Q: The target is a stress-response A/B barrel domain-containing protein from Oscillatoriales: MIIHIVLFKWQPDISAETITSVMSALKGMKGKVPEIIDLSCGNNFSELSQGFHNALVVQFKDKTALDAYAKNAHHQEIIKTLIKPILADKITIDYEV

The starting design is a 92-residue minibinder: GLSDRQQERTLVILAEEAVLLAISPNFDPEKSANAYFSFGSFFVENRVKPAVARRAIRKVGKKYRSKAARLATRLLNRIVSTLAADDGEDHV

Computed backbone of the complex, before any changes:
Amino acid sequence: MIIHIVLFKWQPDISAETITSVMSALKGMKGKVPEIIDLSCGNNFSELSQGFHNALVVQFKDKTALDAYAKNAHHQEIIKTLIKPILADKITIDYEV
Amino acid sequence: GLSDRQQERTLVILAEEAVLLAISPNFDPEKSANAYFSFGSFFVENRVKPAVARRAIRKVGKKYRSKAARLATRLLNRIVSTLAADDGEDHV
């Protein structure tokens, strides 16, 4: 089983409403991307965030499922339309459990 | 295929939907995200020229001038710039 984590740092002056729309779209992937076992995302309230104010956590069965997720058309639409226009940086963490 | 004029008219409708959702007193993040998807998808699928999309956004921006409306039109312009420049895959 694989845990996939992404930490997001947004460009300056991005509204809270825009970020909320992105979080809503990410949550919606669970019903549209069949490889997702479980998904959560939200605001990072840690004082040690280092400017990464949002996180996504996704669970997959195996590396084949993670690869299918990476190539999924709906996932790619969210990246290109909602995330990439406002993203400053990201950190990706993948580990097996 | 759609002409540039027909594409612009459609993008005015889609951009206006996104702006109206952004200025709504009852902000709905799911509907707002879907409106941006509709705009972006039409832009890519119909190979719309960036200038045509920017004219559509400008027409809507003249009609809706509140702070929330300006933030929405700014995001629409960022979407156009990002999709026009997209030449690779990314992952989240």

Where do they meet?

A: The site includes two helical stretches of the target, Glu17 to Ala25 and Gln76 to Lys84, and nearby loop residues such as Gln11, Pro85 and Ile86. The binder faces them with helices 2 and 4, the loop before helix 2, and its tail. All structures and binding effects here are computed rather than measured.

Q: Take the start as the reference, to be replaced by any better variant. In binder helix 4, Leu75 grazes target Thr18 and Ile86, and Leu83 rests on target Lys80. Does L75F+L83I make it bind better?

A: Yes, predicted binding goes up, and this becomes the reference. Phe75 packs against target Thr18, Leu82 and Ile86, while Ile83 keeps the lysine contact. The larger ring probably fills this mostly hydrophobic patch better, though neither swap is isolated.

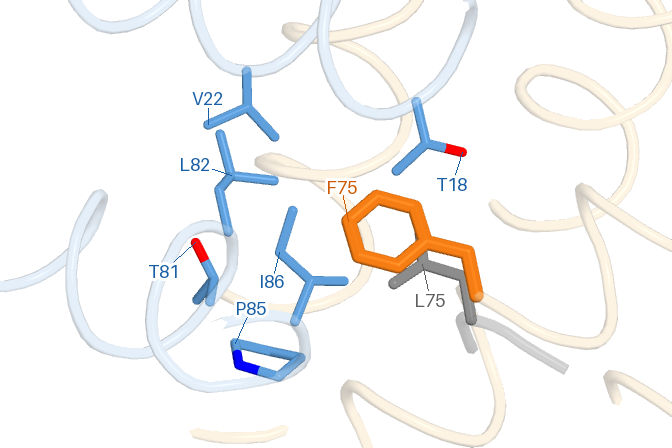
L75F is shown near target Thr18, Leu82 and Ile86, with the old side chain gray, the new one orange and target residues blue. Here and below, any dashes link polar atoms that lie close in one sampled model; the description keeps to bonds found in a majority of the models.

Q: Binder Glu17, in helix 1, has no steady target contact, while Phe75 covers that patch. How does E17K+F75L affect the thermodynamic favourability of binding?

A: It drops sharply in the prediction. Leu75 only skims target Thr18 and Ile86, and Lys17 finds no partner. Losing the ring plausibly hurts, but the charge reversal may contribute.

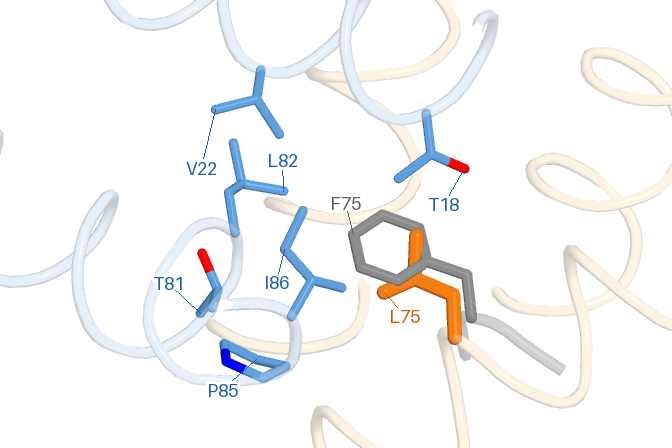
F75L is shown near target Thr18, Leu82 and Ile86.

Q: Binder loop residue Phe27 lies against target Glu17 and Thr20. Should I expect F27L to boost binding?

A: No, expect a decline. Leu27 reaches only target Glu17, and binder Ser32 loses its hydrogen bond to target Ser21. Whether those losses cause the decline is uncertain.

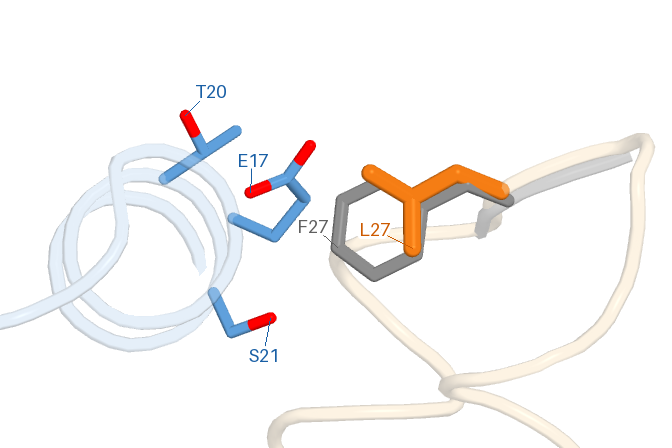
F27L appears beside target Glu17, Thr20 and Ser21.

Q: Ala33, in binder helix 2, touches target Ser21 and Ala25. Does A33N improve binding?

A: No, it is predicted to bind worse. Asn33 hydrogen-bonds to the backbone of target Ser21 and touches target Leu82, but binder Phe27 and Pro29 lose target Thr20. The extra bulk seems to disturb neighbouring contacts.

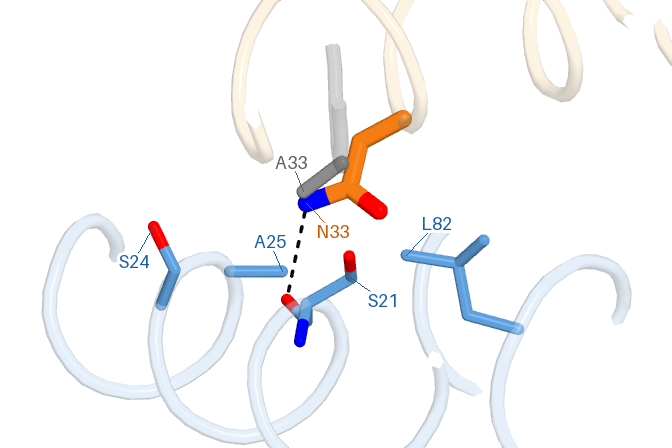
A33N is drawn with target Ser21, Ala25 and Leu82.

Q: Pro29, in the same binder helix, sits on target Thr20. What does P29N do to the favourability of binding?

A: The computed favourability falls steeply. Asn29 still touches target Thr20 and adds Ser24, so contacts don't explain it. Proline's rigid backbone may help shape the start of the helix.

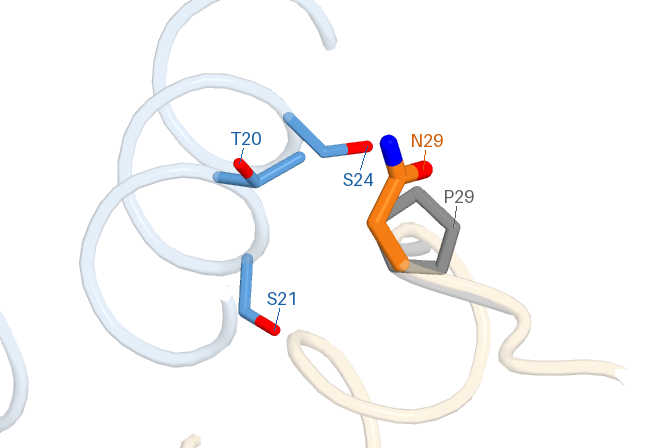
P29N is shown beside target Thr20, Ser21 and Ser24.

Q: Phe37, in binder helix 2, contacts target His74, Glu77, Ile78 and Leu82. Should I expect a boost from F37L?

A: Yes, a boost is predicted, and this variant becomes the reference. Leu37 trades target His74 for Thr81 and keeps the rest, while binder Tyr36 gains contact with target Leu82. Binder Glu45 also no longer sits near the like-charged target Glu77. The smaller hydrophobic side chain may let the helix settle better.

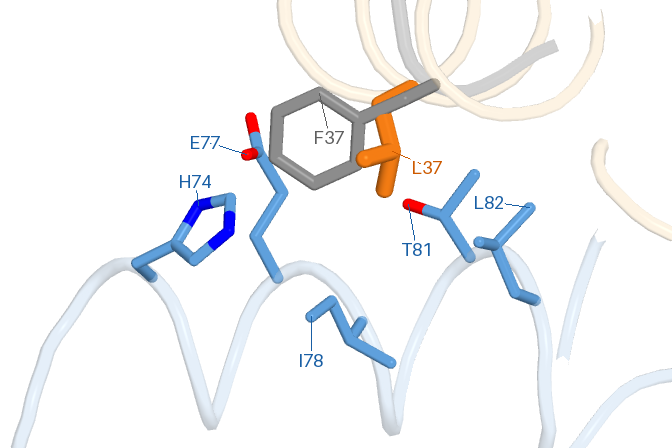
F37L appears among target Glu77, Ile78, Thr81 and Leu82.

Q: In binder helix 4, Phe75 meets target Thr18, Leu82 and Ile86, and Thr82 meets target Lys84 and Pro85. Does F75L+T82V bind better?

A: No, modelled binding is worse. Val82 keeps threonine's partners, whereas Leu75 only brushes target Thr18, Pro85 and Ile86. The missing ring is again the likelier cause, though the pairing leaves that open.

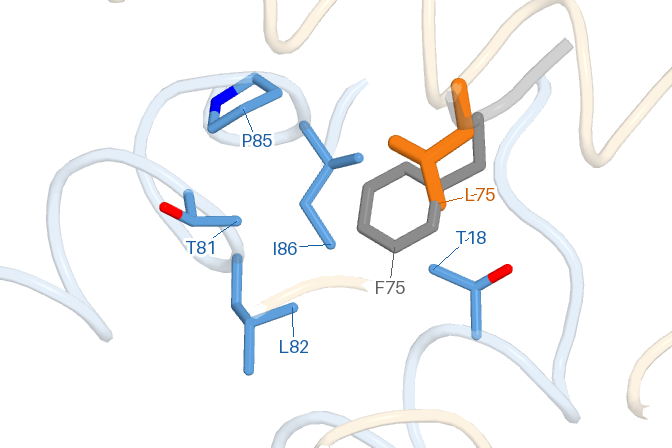
F75L is drawn with target Thr18, Leu82, Pro85 and Ile86.

Q: Binder Ala33 touches target Ser21, and Asp90 in the tail has a backbone hydrogen bond with target Gln76 and a salt bridge with target Lys80. How does favourability respond to A33I+D90M?

A: It is predicted to fall a long way. Ile33 contacts target Ser21, Val22, Ala25 and Leu82, but binder Glu30, Ser32 and Tyr36 lose contacts. Met90 exchanges the polar links for packing against target Ile79, Lys84 and Leu87. Crowding at helix 2, the lost charge, or both could be responsible.

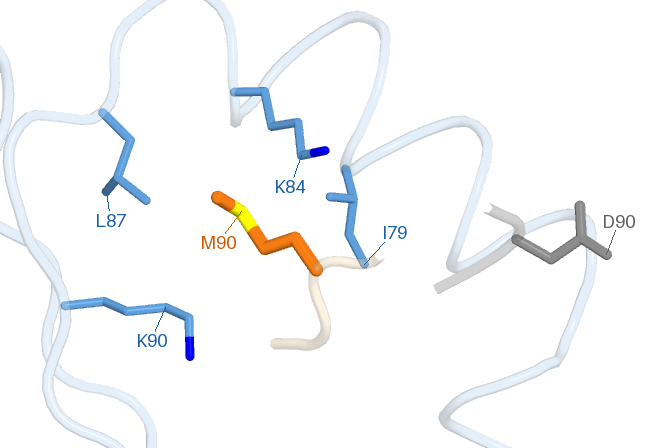
D90M is shown near target Ile79, Lys84 and Leu87, with the old binder laid onto the new pose.

Q: Arg78, in binder helix 4, hydrogen-bonds to target Gln11 and the backbone of target Pro85, while binder Ala33 rests on target Ser21. Should I expect A33I+R78N to help?

A: No, expect a large decline. The binder cannot be placed reliably, so its new contacts are unknown. Both Ile33 variants fare badly, which suggests limited room there, but neither isolates that swap.

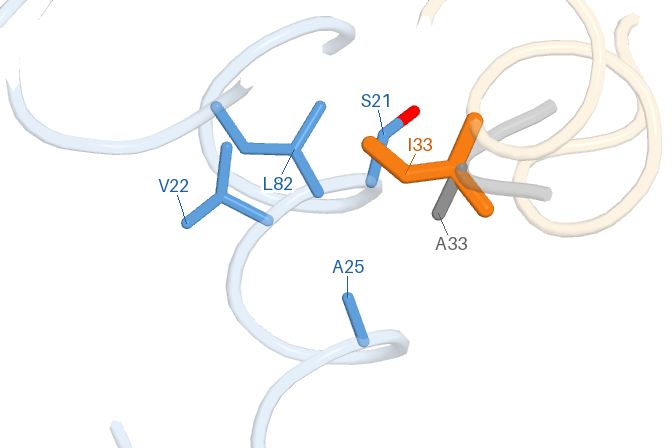
A33I appears with target Ser21, Val22, Ala25 and Leu82.

Q: Ser41, in binder helix 2, hydrogen-bonds to target Glu77, and Leu71, in helix 4, hardly reaches target Ser15. Does S41R+L71H improve binding?

A: Yes, predicted binding rises, and both swaps enter the reference. Arg41 forms a salt bridge with target Glu77, His71 settles against target Ser15, and binder Arg78 adds packing with target Pro85. Charge pairing and a closer fit may both contribute.

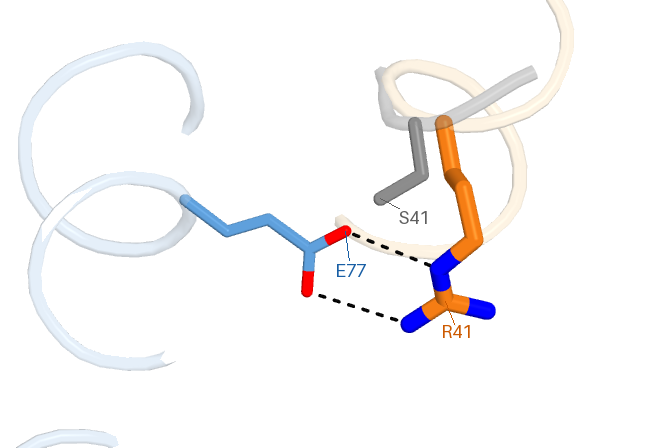
S41R is shown beside target Glu77.

Q: Gly88, in the binder's tail, has no lasting target contact. How does G88N affect favourability?

A: It is essentially unaffected in the prediction, so the reference stays. Asn88 finds no steady partner either, which probably explains it.

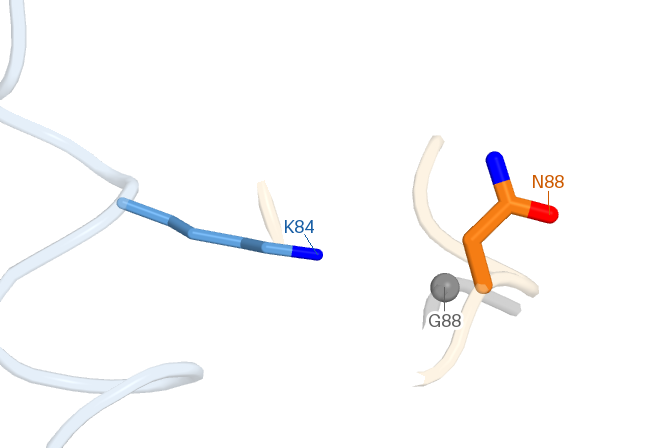
G88N is drawn with target Lys84.

Q: Binder Phe27 touches target Glu17 and Thr20, and binder Thr82 touches target Lys84 and Pro85. Should I expect a gain from F27K+T82A?

A: No, expect little change. Lys27 has no steady contact, and Ala82 keeps only target Pro85. The hydrogen bond from binder Ser32 goes too, as with F27L, so contacts don't explain why this pair is tolerated when that swap is not.

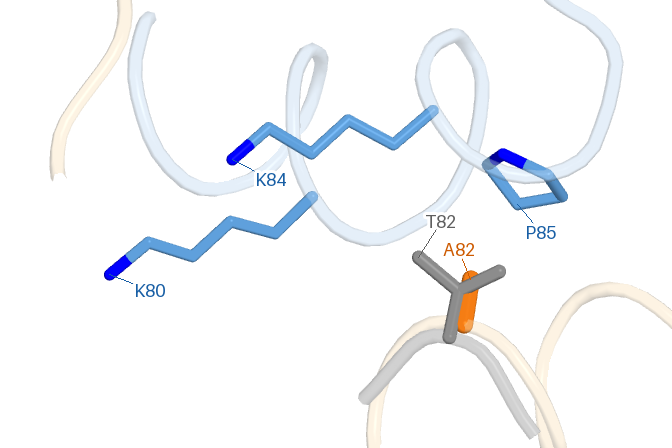
T82A appears near target Lys80, Lys84 and Pro85.

Q: Binder Arg78 bonds to target Gln11 and Pro85, while the binder's terminal Val92 has no stable partner in the reference. Does R78L+V92R bind better?

A: No, computed binding stays about the same. Leu78 merely grazes target Gln11, Ile14, Pro85 and Ile86, and Arg92 remains unengaged. The hydrogen bonds of Arg78 appear dispensable.

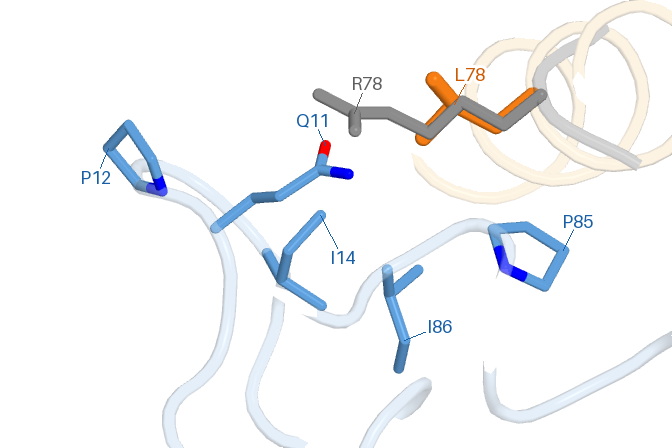
R78L is shown among target Gln11, Ile14, Pro85 and Ile86.

Q: His91, in the binder's tail, lightly touches target Lys90. What happens to favourability with H91D?

A: It is predicted to hold roughly level. Asp91 makes a backbone hydrogen bond with target Lys90, which may be worth little in a probably mobile tail.

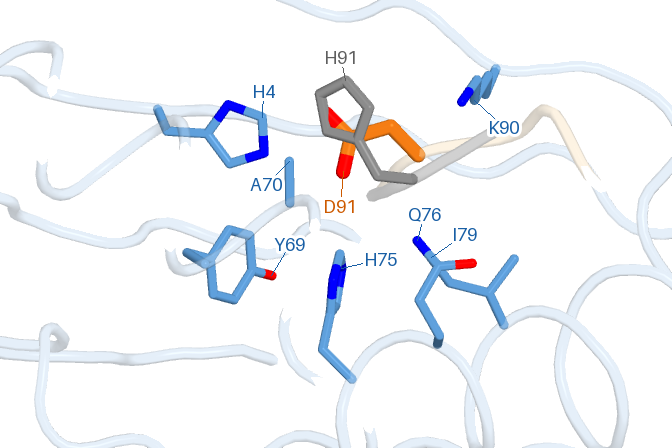
H91D is drawn with target His4, Tyr69, His75 and Lys90.

Q: Next to binder Arg78, with its bonds to target Gln11 and Pro85, binder Ile79 lies on target Thr81 and Pro85. Should I expect R78M+I79H to boost binding?

A: No, expect a steep decline. Met78 packs against target Ile14, Pro85 and Ile86. His79 keeps target Thr81 and hydrogen-bonds to the backbone of target Lys80, but loses the proline. Since a variant with Leu78 is tolerated, I suspect the more polar histidine suits isoleucine's place poorly, though it isn't tested alone.

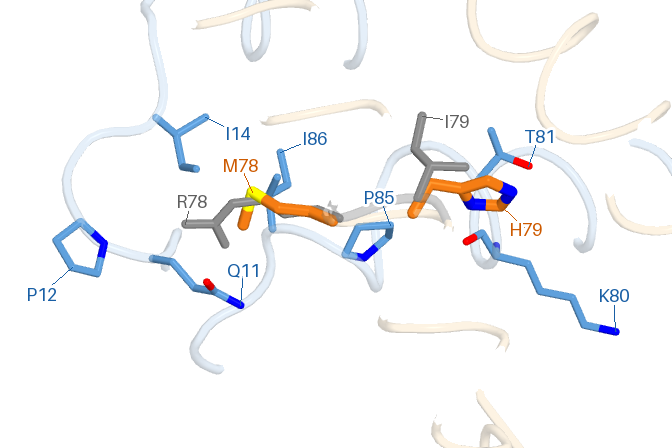
R78M+I79H appears with target Ile14, Lys80, Thr81 and Pro85.

Q: Binder Phe75 now covers target Thr18, Leu82, Pro85 and Ile86. Does F75Q make binding better?

A: No, predicted binding weakens. Gln75 keeps only target Thr18, and binder Phe27, Ser32 and Arg78 also lose contacts. This lone swap suggests that a polar amide cannot replace the ring on the hydrophobic patch.

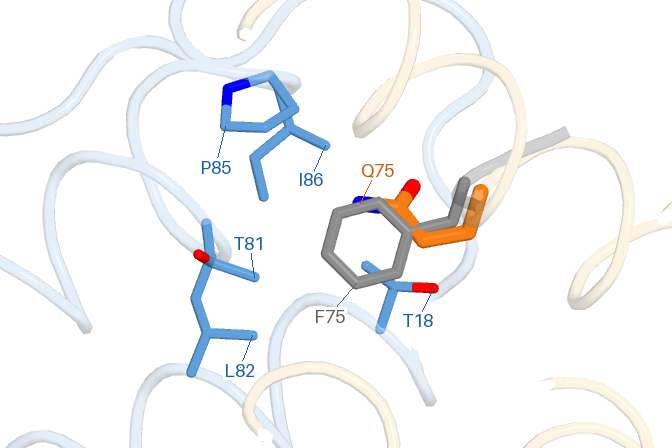
F75Q is shown near target Thr18, Leu82, Pro85 and Ile86.

Q: In binder helix 2, Ser32 hydrogen-bonds to target Ser21, and Ala33 leans on it. How does S32N+A33S affect favourability?

A: The modelled favourability hardly moves. Asn32 keeps the hydrogen bond, and both new residues touch target Ser21. Serine is probably small enough for position 33, unlike asparagine.

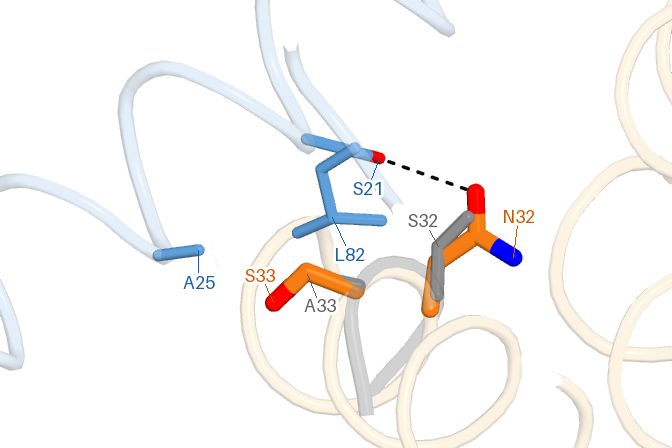
S32N+A33S is drawn with target Ser21, Ala25 and Leu82.

Q: Binder Arg78 engages target Gln11 and Pro85, while binder His91 just reaches target Lys90. Should I expect a boost from R78A+H91I?

A: No, expect about the same binding. Ala78 touches target Pro85 without the hydrogen bonds. Ile91 contacts target His4, Tyr69, Ala70 and His75, with a backbone hydrogen bond to target Lys90. The effects may cancel, or both may be small.

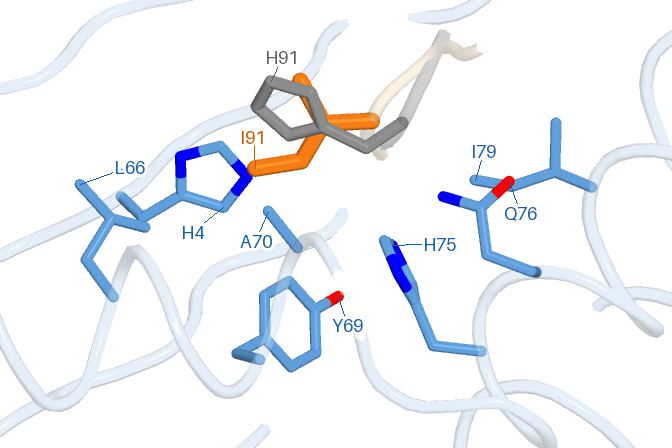
H91I appears among target His4, Tyr69, Ala70 and His75.

Q: Binder Phe75 spans target Thr18, Leu82, Pro85 and Ile86, and tail residue Asp86 forms a salt bridge with target Lys84. Does F75I+D86E bind better?

A: No, predicted binding is about level. Ile75 only skims target Ile14, Thr18 and Ile86, while Glu86 pairs with target Lys80 and binder His71 gains contacts with target Asp13 and Ile14. These gains may offset the lost ring.

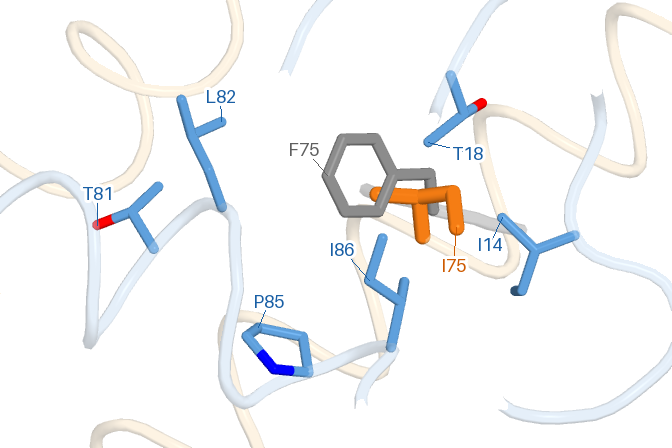
F75I is shown beside target Ile14, Thr18 and Ile86.

Q: Which design comes out best?

A: The reference carrying F37L+S41R+L71H+L75F+L83I, which is predicted to bind far better than the start and has a confidently modelled interface: GLSDRQQERTLVILAEEAVLLAISPNFDPEKSANAYLSFGRFFVENRVKPAVARRAIRKVGKKYRSKAARHATRFLNRIVSTIAADDGEDHV

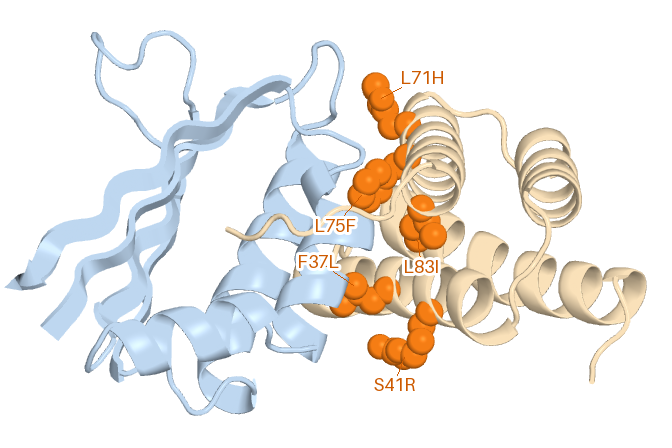
The whole final complex is shown with the target pale blue, the binder pale orange and the side chains that differ from the start as orange spheres.

Q: So what does this target want from a binder?

A: The predictions favour hydrophobic cover for target Thr81, Leu82, Pro85 and Ile86. On the binder, that means phenylalanine at 75, leucine rather than phenylalanine at 37, and probably isoleucine at 79. Facing target Thr20 and Ser21, they favour binder Pro29 and a small residue at 33. At the edges, they favour binder Arg41 opposite target Glu77 together with binder His71 against target Ser15.

They disfavour asparagine at binder position 29 or 33, leucine at 27 and glutamine at 75. Paired swaps also warn against binder Ile33, Leu75 and His79. Binder Arg78 looks replaceable in some pairings, and the variants changing tail positions 88, 91 and 92 bring no predicted gain. Extra contacts seem of little use when they come at the cost of the surrounding fit.